The binding site on this DUF1857 family protein poses a problem of mixed chemistry. Its strands and helices present aliphatic and aromatic side chains, interspersed with acidic residues, so a binder must cover nonpolar surface without leaving buried polar groups unpaired. Here a nanobody is varied against this site, each candidate being made from the best design so far, called the parent. Every structure and every effect on binding described below is predicted by computation rather than measured.

Target sequence: MQFEHLVQVNDRTLVDLPVLDRLQLWEGLVCRAREPQYFVVGLERFEILVDDGDRLHRRLYLPGLVVEDEVVLKAPDSAHYSIKPSAEVAGGSLDMTIEEPEPGSLFVRFAYCTRYLQPLGDELPYDAFVKQAYIAMDVETIATIRDRFGASAASGS

Starting nanobody: QLQLQESGPGLVKPSETLSLTCTVSGGSISARNNPWGWIRQPPGKGLEWIGHIFNSETTTYNPSLENRVTISVDTSKNQFSLKLSSVTAADTAVYYCARVAVYRIPGVGRNVRGQGTLVTVSS

Structure prediction before any mutation:
Amino acid sequence: MQFEHLVQVNDRTLVDLPVLDRLQLWEGLVCRAREPQYFVVGLERFEILVDDGDRLHRRLYLPGLVVEDEVVLKAPDSAHYSIKPSAEVAGGSLDMTIEEPEPGSLFVRFAYCTRYLQPLGDELPYDAFVKQAYIAMDVETIATIRDRFGASAASGS
Amino acid sequence: QLQLQESGPGLVKPSETLSLTCTVSGGSISARNNPWGWIRQPPGKGLEWIGHIFNSETTTYNPSLENRVTISVDTSKNQFSLKLSSVTAADTAVYYCARVAVYRIPGVGRNVRGQGTLVTVSS
């Protein structure tokens, strides 16, 4: 399954919504990679196995499941996640790309490439569930970034 | 270990409301980013998605059923439910409740499904 979702970061029609600049948004995307506990629900613990500054190799511990991935950070533009396949993990990828068509008009494009473990004769019957969940999770990712990085902007006023 | 169990009447009369409950154990219904949903398999046919509820708030239903279906959550009992109104013989199926665990990590998800319960719509 391939799926793409564009999330508006700044919406000035919402007076109480914190406004982020590009560097605050980028720091939020880096935070998602380096401190996944604030973003990955159900995460029990994690390890950063390799950190070259722009490239991370991570191990994530979920209920009954261990996941390894590689994250490539291209500051201040994009984060690319490559999930290592294993016996219990099909693997896939996620790109998060900052788009700024006009100054202060910030968006993040989430692009998923998701494989399925072992179809028992047929394709997964839950594609609609997975897409719905990804849409909601992308919105929550951006909301978490606003809360953590937009609050410092609000406190600076 | 997460387990799901369907319960409810196995026989429903035409035009009445089919009502099923899914009891969740080994995990919380309130866990974020986990859609909780209902699917069914009519005799001799494939699986049909009925709908799901996300974060105990947002429901999405199969358009072919949306005028007759309600999915709701009782967090105090760690349960979620299906109501399908105005049933006909076409609604006879094995009904399953399900959780699709989506961990904000592509390619990582575990589908957990109950064992299913047959509901027959018969006069």
């Amino acid at each position: 399954m391939q799926f793409e979702h564009l999330v508006q970061v700044n919406d000035r029609t919402l007076v109480d919504l914190p406004v982020l600049d590009r560097l605050q948004l980028w720091e939020g995307l880096v935070c998602r990679a380096r401190e996944p506990q604030y973003f990955v629900v159900g995460l029990e613990r994690f390890e950063i196995l390799v950190d070259d500054g722009d490239r991370l190799h991570r191990r994530l511990y979920l209920p009954g499941l261990v996941v390894e991935d590689e994250v490539v950070l291209k500051a201040p533009d994009s984060a690319h996640y490559s999930i290592k396949p294993s016996a219990e993990v099909a693997g896939g990828s996620l790109d998060m790309t900052i788009e700024e068509p006009e100054p202060g008009s910030l968006f993040v494009r989430f692009a998923y490439c998701t494989r399925y473990l072992q179809p028992l004769g047929d394709e997964l019957p839950y594609d609609a569930f997975v897409k719905q969940a990804y849409i909601a999770m992308d919105v929550e990712t951006i909301a978490t970034i606003r809360d953590r990085f937009g609050a410092s902007a609000a406190s600076g006023s | 270990q997460l387990q799901l169990q369907e319960s409810g009447p196995g026989l429903v009369k035409p035009s009445e409301t089919l009502s099923l409950t899914c009891t969740v154990s080994g995990g919380s219904i309130s866990a974020r980013n986990n859609p909780w949903g209902w699917i069914r398999q009519p005799p001799g046919k494939g699986l049909e998605w009925i709908g799901h509820i996300f974060n105990s708030e947002t429901t999405t239903y199969n358009p072919s059923l949306e005028n007759r279906v309600t999915i709701s959550v009782d967090t105090s009992k760690n349960q979620f439910s299906l109501k399908l109104s105005s049933v006909t013989a076409a609604d006879t199926a094995v009904y399953y409740c399900a959780r699709v665990a989506v961990y904000r990590i592509p390619g990582v998800g575990r589908n957990v499904r109950g064992q299913g319960t047959l509901v027959t719509v018969s006069s």

Numbering runs sequentially along each chain and follows no antibody scheme. Initially, the nanobody's CDR3 reaches the target's strands, while CDR1 and CDR2 lie against the helical stretch from target Phe129 to Glu140.

## Candidate 1: positions 37 and 106

Mutating Gly37 to Trp in CDR1 and Pro106 to Gln in CDR3 is expected to leave affinity about unchanged. The indole covers target Leu124, Pro125 and Tyr126, and glutamine keeps most of proline's neighbours. However, the nanobody shifts and its Arg32 loses a salt bridge to target Glu140, perhaps cancelling the gain. The parent is retained.

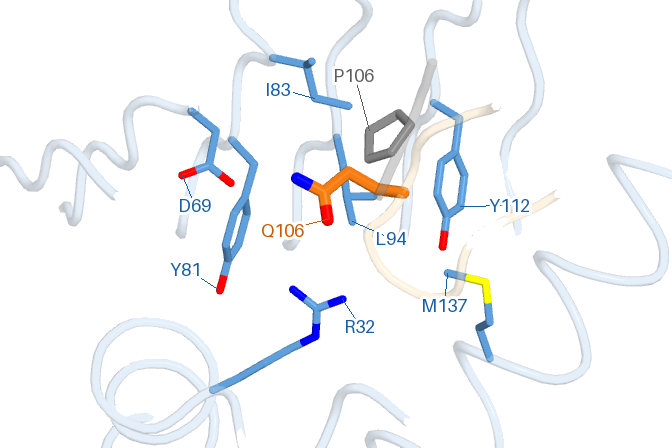
Pro106 to Gln, with the old side chain gray, the new one orange, and target residues including Tyr81, Ile83 and Leu94 blue. Here and below, any dashes link polar atoms that lie close in one sampled model; the discussion ignores those that don't recur across predictions.

## Candidate 2: positions 35, 109 and 111

Together, Pro35 to Tyr, Gly109 to Met and Asn111 to Glu are predicted to stabilize the complex greatly. In CDR1, where proline rested against target Ala133, tyrosine hydrogen-bonds to target Gln132 and the helix backbone. In CDR3, methionine reaches target Tyr126 and Val130 from a previously unengaged position, and glutamate hydrogen-bonds to that same tyrosine. Both polar pairing and nonpolar burial may contribute, and all three mutations are carried forward.

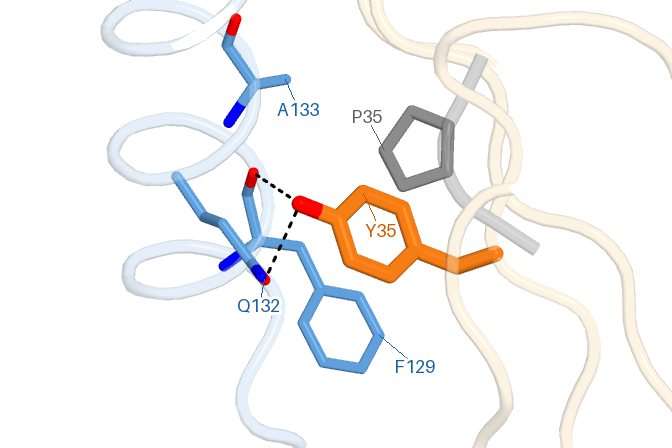
Pro35 to Tyr beside target Phe129, Gln132 and Ala133.

## Candidate 3: positions 100 and 102

Val100 to Tyr and Val102 to Met, both in CDR3, are expected to reduce affinity sharply. Tyrosine merely retains valine's partners, target Tyr126 and Phe129, while methionine loses target Tyr134. The extra bulk may fit poorly against the helix, and the parent stands.

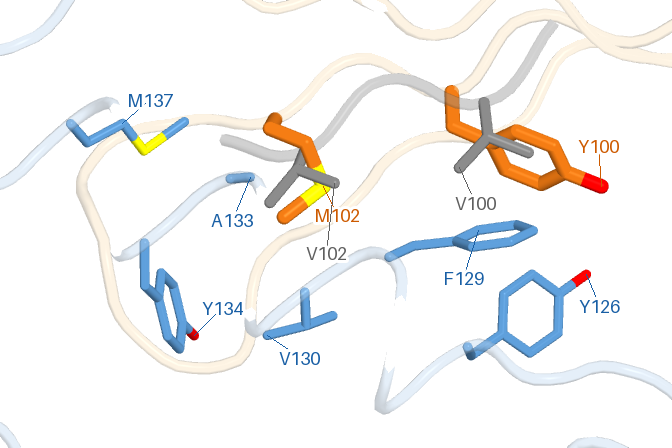
Val100 to Tyr and Val102 to Met near target Tyr126, Phe129 and Tyr134.

## Candidate 4: positions 33 and 52

Combining Asn33 to Val in CDR1 with His52 to Ile in CDR2 is predicted to destabilize the complex severely. Position 33 exchanges target Met137 for Val41, while position 52 stays on target Phe129. The damage may be indirect, since nanobody Tyr35 loses hydrogen bonds to the helix. Neither mutation is kept.

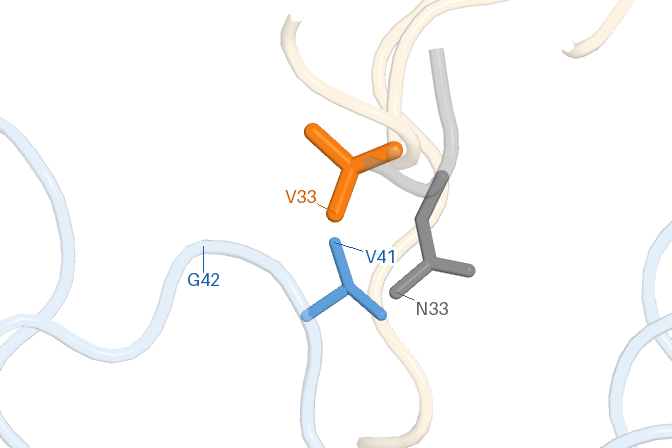
Asn33 to Val near target Val41 and Gly42, with the parent superimposed on the new pose.

## Candidate 5: positions 107 and 109

Gly107 to Ser with Met109 to Gly is expected to reduce affinity. Position 107 trades a hydrogen bond to target Tyr134 for one to the backbone of target Gly91. Removing methionine gives up its nonpolar contact with target Tyr126 and Val130, a plausible source of the loss. The parent remains.

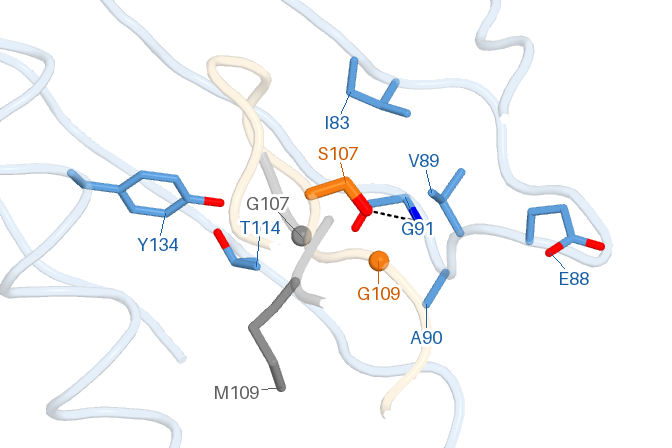
Gly107 to Ser and Met109 to Gly among target Glu88, Gly91 and Tyr134.

## Candidate 6: positions 100 and 106

The pair Val100 to Phe and Pro106 to Asn is predicted to destabilize the complex and is discarded. Phenylalanine finds no new partner. Asparagine only grazes target Ile83, Leu94 and Tyr112, against which proline sat closely, so its amide may shed water without compensation.

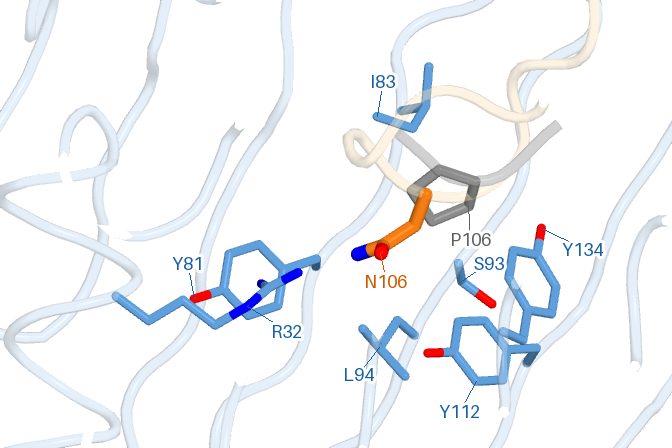
Pro106 to Asn facing target Ile83, Leu94 and Tyr112.

## Candidate 7: positions 108 and 111

Changing Val108 to Phe and Glu111 to Tyr is expected to reduce affinity substantially. Phenylalanine keeps target Leu65 but loses Val89, and tyrosine meets target Leu124 in place of glutamate's hydrogen bond to target Tyr126. Nanobody Arg104 also changes partners, suggesting that the rings rearrange CDR3. Both are dropped.

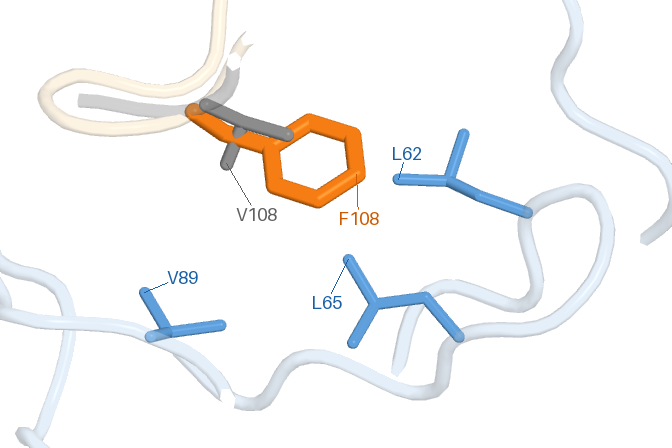
Val108 to Phe beside target Leu62, Leu65 and Val89.

## Candidate 8: positions 54, 106 and 110

Phe54 to Thr, Pro106 to Gln and Arg110 to Val are jointly predicted to destabilize the complex. Positions 54 and 110 have only glancing contacts to lose, and glutamine gains a hydrogen bond to target Asp69. The cost may lie in CDR1, which loses its links to target Met137 and Glu140. The parent is unchanged.

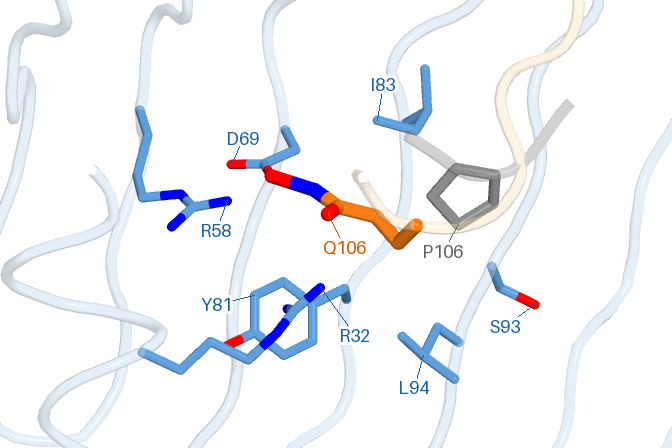
Pro106 to Gln with target Asp69, Tyr81 and Ile83.

## Candidate 9: positions 104, 105 and 107

Introducing Arg104 to Asn, Ile105 to Val and Gly107 to Asn is expected to reduce affinity. Position 104 forfeits its salt bridge to target Glu140, and the shorter valine no longer reaches target Val67 or Ile83. A hydrogen bond from Asn107 to target Gly91 apparently cannot compensate, and the candidate is set aside.

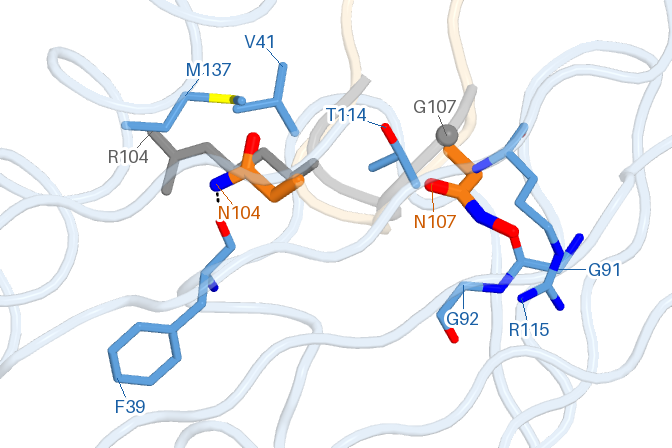
Arg104 to Asn and Gly107 to Asn near target Phe39, Gly91 and Met137.

## Candidate 10: positions 52 and 106

His52 to Phe with Pro106 to Gly is predicted to stabilize the complex. The more hydrophobic ring keeps target Phe129 and adds Leu124. Glycine surrenders proline's close packing, but its flexibility may let CDR3 resettle: nanobody Arg104 now lies against target Tyr112 and Tyr134 and pairs with target Asp138. The two contributions cannot be separated, and this candidate becomes the parent.

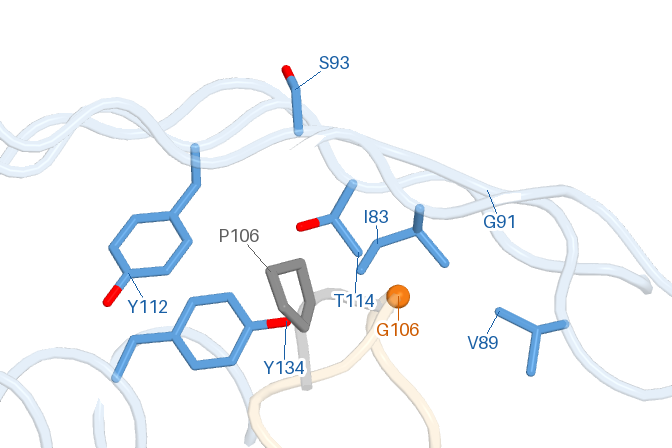
Pro106 to Gly among target Ile83, Tyr112 and Tyr134.

## Candidate 11: positions 102 and 104

Mutating Val102 to Ile and Arg104 to Leu is expected to enhance affinity. Isoleucine keeps target Ala133 and exchanges Val130 for Met137. Arginine had a salt bridge but also sat near the like charge of the target's own Arg32; leucine instead nestles among target Val40, Leu60, Leu62 and Val67. Nonpolar burial and relief of repulsion plausibly outweigh the lost ion pair. Both mutations are adopted.

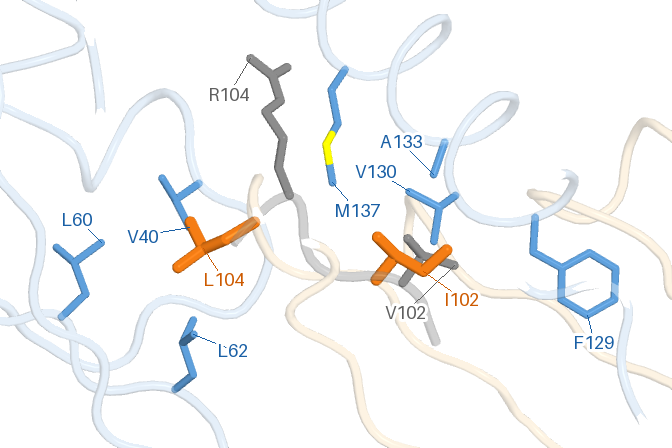
Val102 to Ile and Arg104 to Leu with target Val40, Leu60, Leu62 and Met137.

## Candidate 12: positions 35 and 107

With Tyr35 to Phe and Gly107 to Ser, predicted stability is essentially the same. The ring still rests on target Phe129 and Gln132 without tyrosine's hydrogen bonds, and serine again bonds to target Gly91 instead of Tyr134. The ring may matter more than its hydroxyl, unless serine masks a loss. The parent is kept.

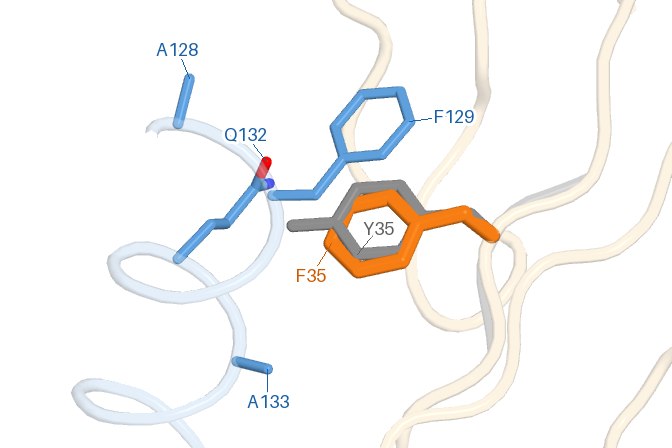
Tyr35 to Phe against target Phe129 and Gln132.

## Candidate 13: positions 54, 102 and 110

Phe54 to Ile, Ile102 to Leu and Arg110 to Gly are predicted to destabilize the complex strongly. In this parent, Phe54 covers target Gln132, Ala133 and Ala136, and Arg110 forms a salt bridge with target Glu88. These interactions largely vanish as the nanobody shifts, while leucine leaves target Ala133 and Met137 for Val130. None is retained.

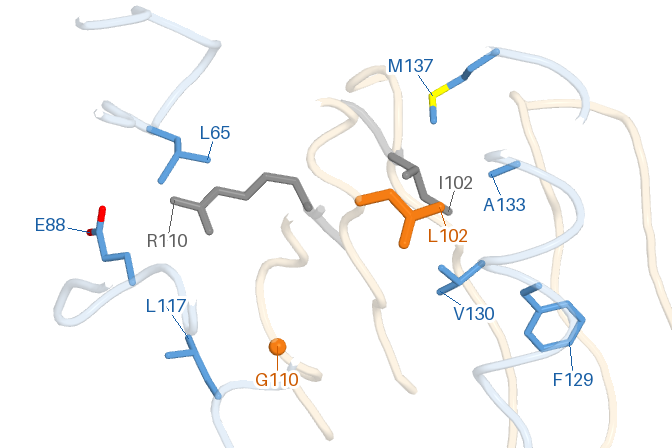
Ile102 to Leu and Arg110 to Gly near target Glu88, Val130 and Met137.

## Candidate 14: positions 52 and 54

Within CDR2, Phe52 to Leu and Phe54 to Met are expected to reduce affinity markedly. Leucine holds target Phe129 but loses Leu124, and methionine only brushes target Gln132. Since both replacements are nonpolar, ring shape probably matters at one or both positions. The parent stands.

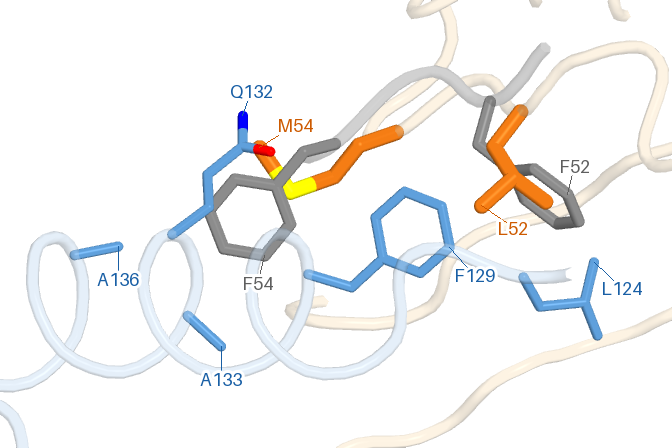
Phe52 to Leu and Phe54 to Met along target Leu124, Phe129 and Gln132.

## Candidate 15: positions 32 and 102

Pairing Arg32 to Ala with Ile102 to Phe is predicted to destabilize the complex greatly. Alanine still touches target Val41 but cannot pair with target Glu140. Phenylalanine gains target Val130 and Tyr134 at the expense of Met137. Lost charge pairing, crowding or both may be responsible, and the pair is rejected.

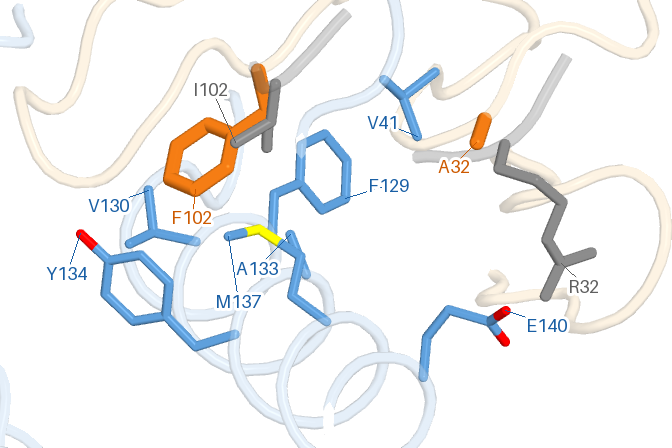
Arg32 to Ala and Ile102 to Phe with target Val41, Met137 and Glu140.

## Candidate 16: positions 52, 102 and 110

Phe52 to Ile, Ile102 to Met and Arg110 to Leu are expected to reduce affinity drastically. The parent's residues engage target Phe129, Met137 and Glu88, respectively, but the candidate cannot be placed reliably on the target, so no new contacts explain the result. It is not pursued.

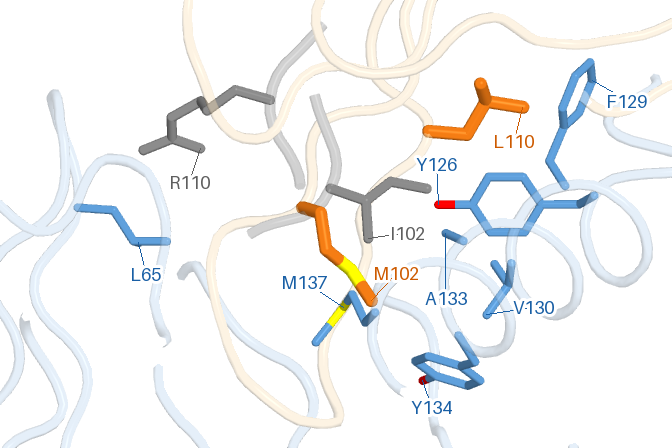
Ile102 to Met and Arg110 to Leu, with target Leu65, Ala133 and Met137.

## Candidate 17: positions 32, 35 and 105

The combination of Arg32 to Asn, Tyr35 to Leu and Ile105 to Met is predicted to destabilize the complex severely. Methionine preserves most of isoleucine's strand contacts, but asparagine loses the salt bridge to target Glu140, and leucine loses target Gln132 and tyrosine's hydrogen bonds. Weakened CDR1 contacts are a plausible cause, although nanobody Arg110 also parts from target Glu88. The parent is retained.

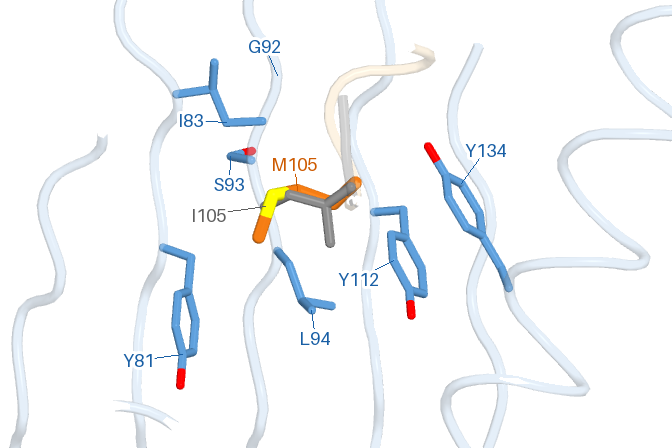
Ile105 to Met among target Tyr81, Ile83, Leu94 and Tyr112.

## The resulting design

Candidate 11 is the best overall, with predicted binding far stronger than at the start. It carries Pro35 to Tyr, His52 to Phe, Val102 to Ile, Arg104 to Leu, Pro106 to Gly, Gly109 to Met and Asn111 to Glu.

Final nanobody: QLQLQESGPGLVKPSETLSLTCTVSGGSISARNNYWGWIRQPPGKGLEWIGFIFNSETTTYNPSLENRVTISVDTSKNQFSLKLSSVTAADTAVYYCARVAIYLIGGVMREVRGQGTLVTVSS

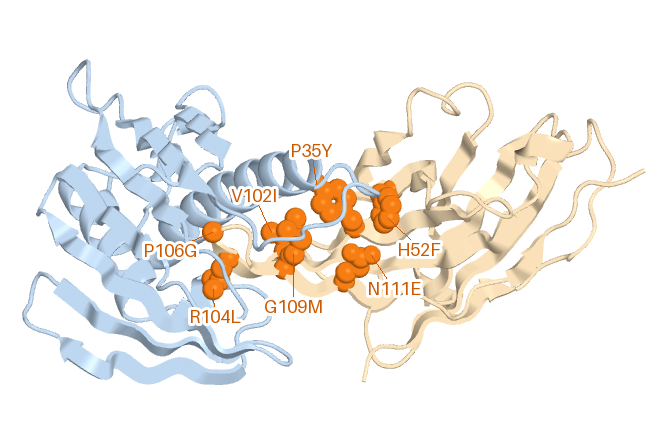
The final complex, with the target pale blue, the nanobody pale orange and the mutated side chains as orange spheres.

Because mutations always come in groups, preferences at single positions are inferences. The predictions favor a hydrophobic CDR3, with Leu104 and Ile105 against the target's nonpolar strands, followed by a compact turn that accommodates Gly106. Nanobody Met109 and Glu111 supply packing and a hydrogen bond to target Tyr126. Along the target helix, the predictions favor aromatic rings at nanobody positions 35, 52 and 54 and a β-branched residue at 102. Nanobody Arg32 and Arg110 complement target Glu140 and Glu88.

The predictions disfavor combinations that remove those arginines, replace those rings with aliphatic chains, introduce rings at nanobody positions 100, 108 or 111, or put methionine, leucine or phenylalanine at 102.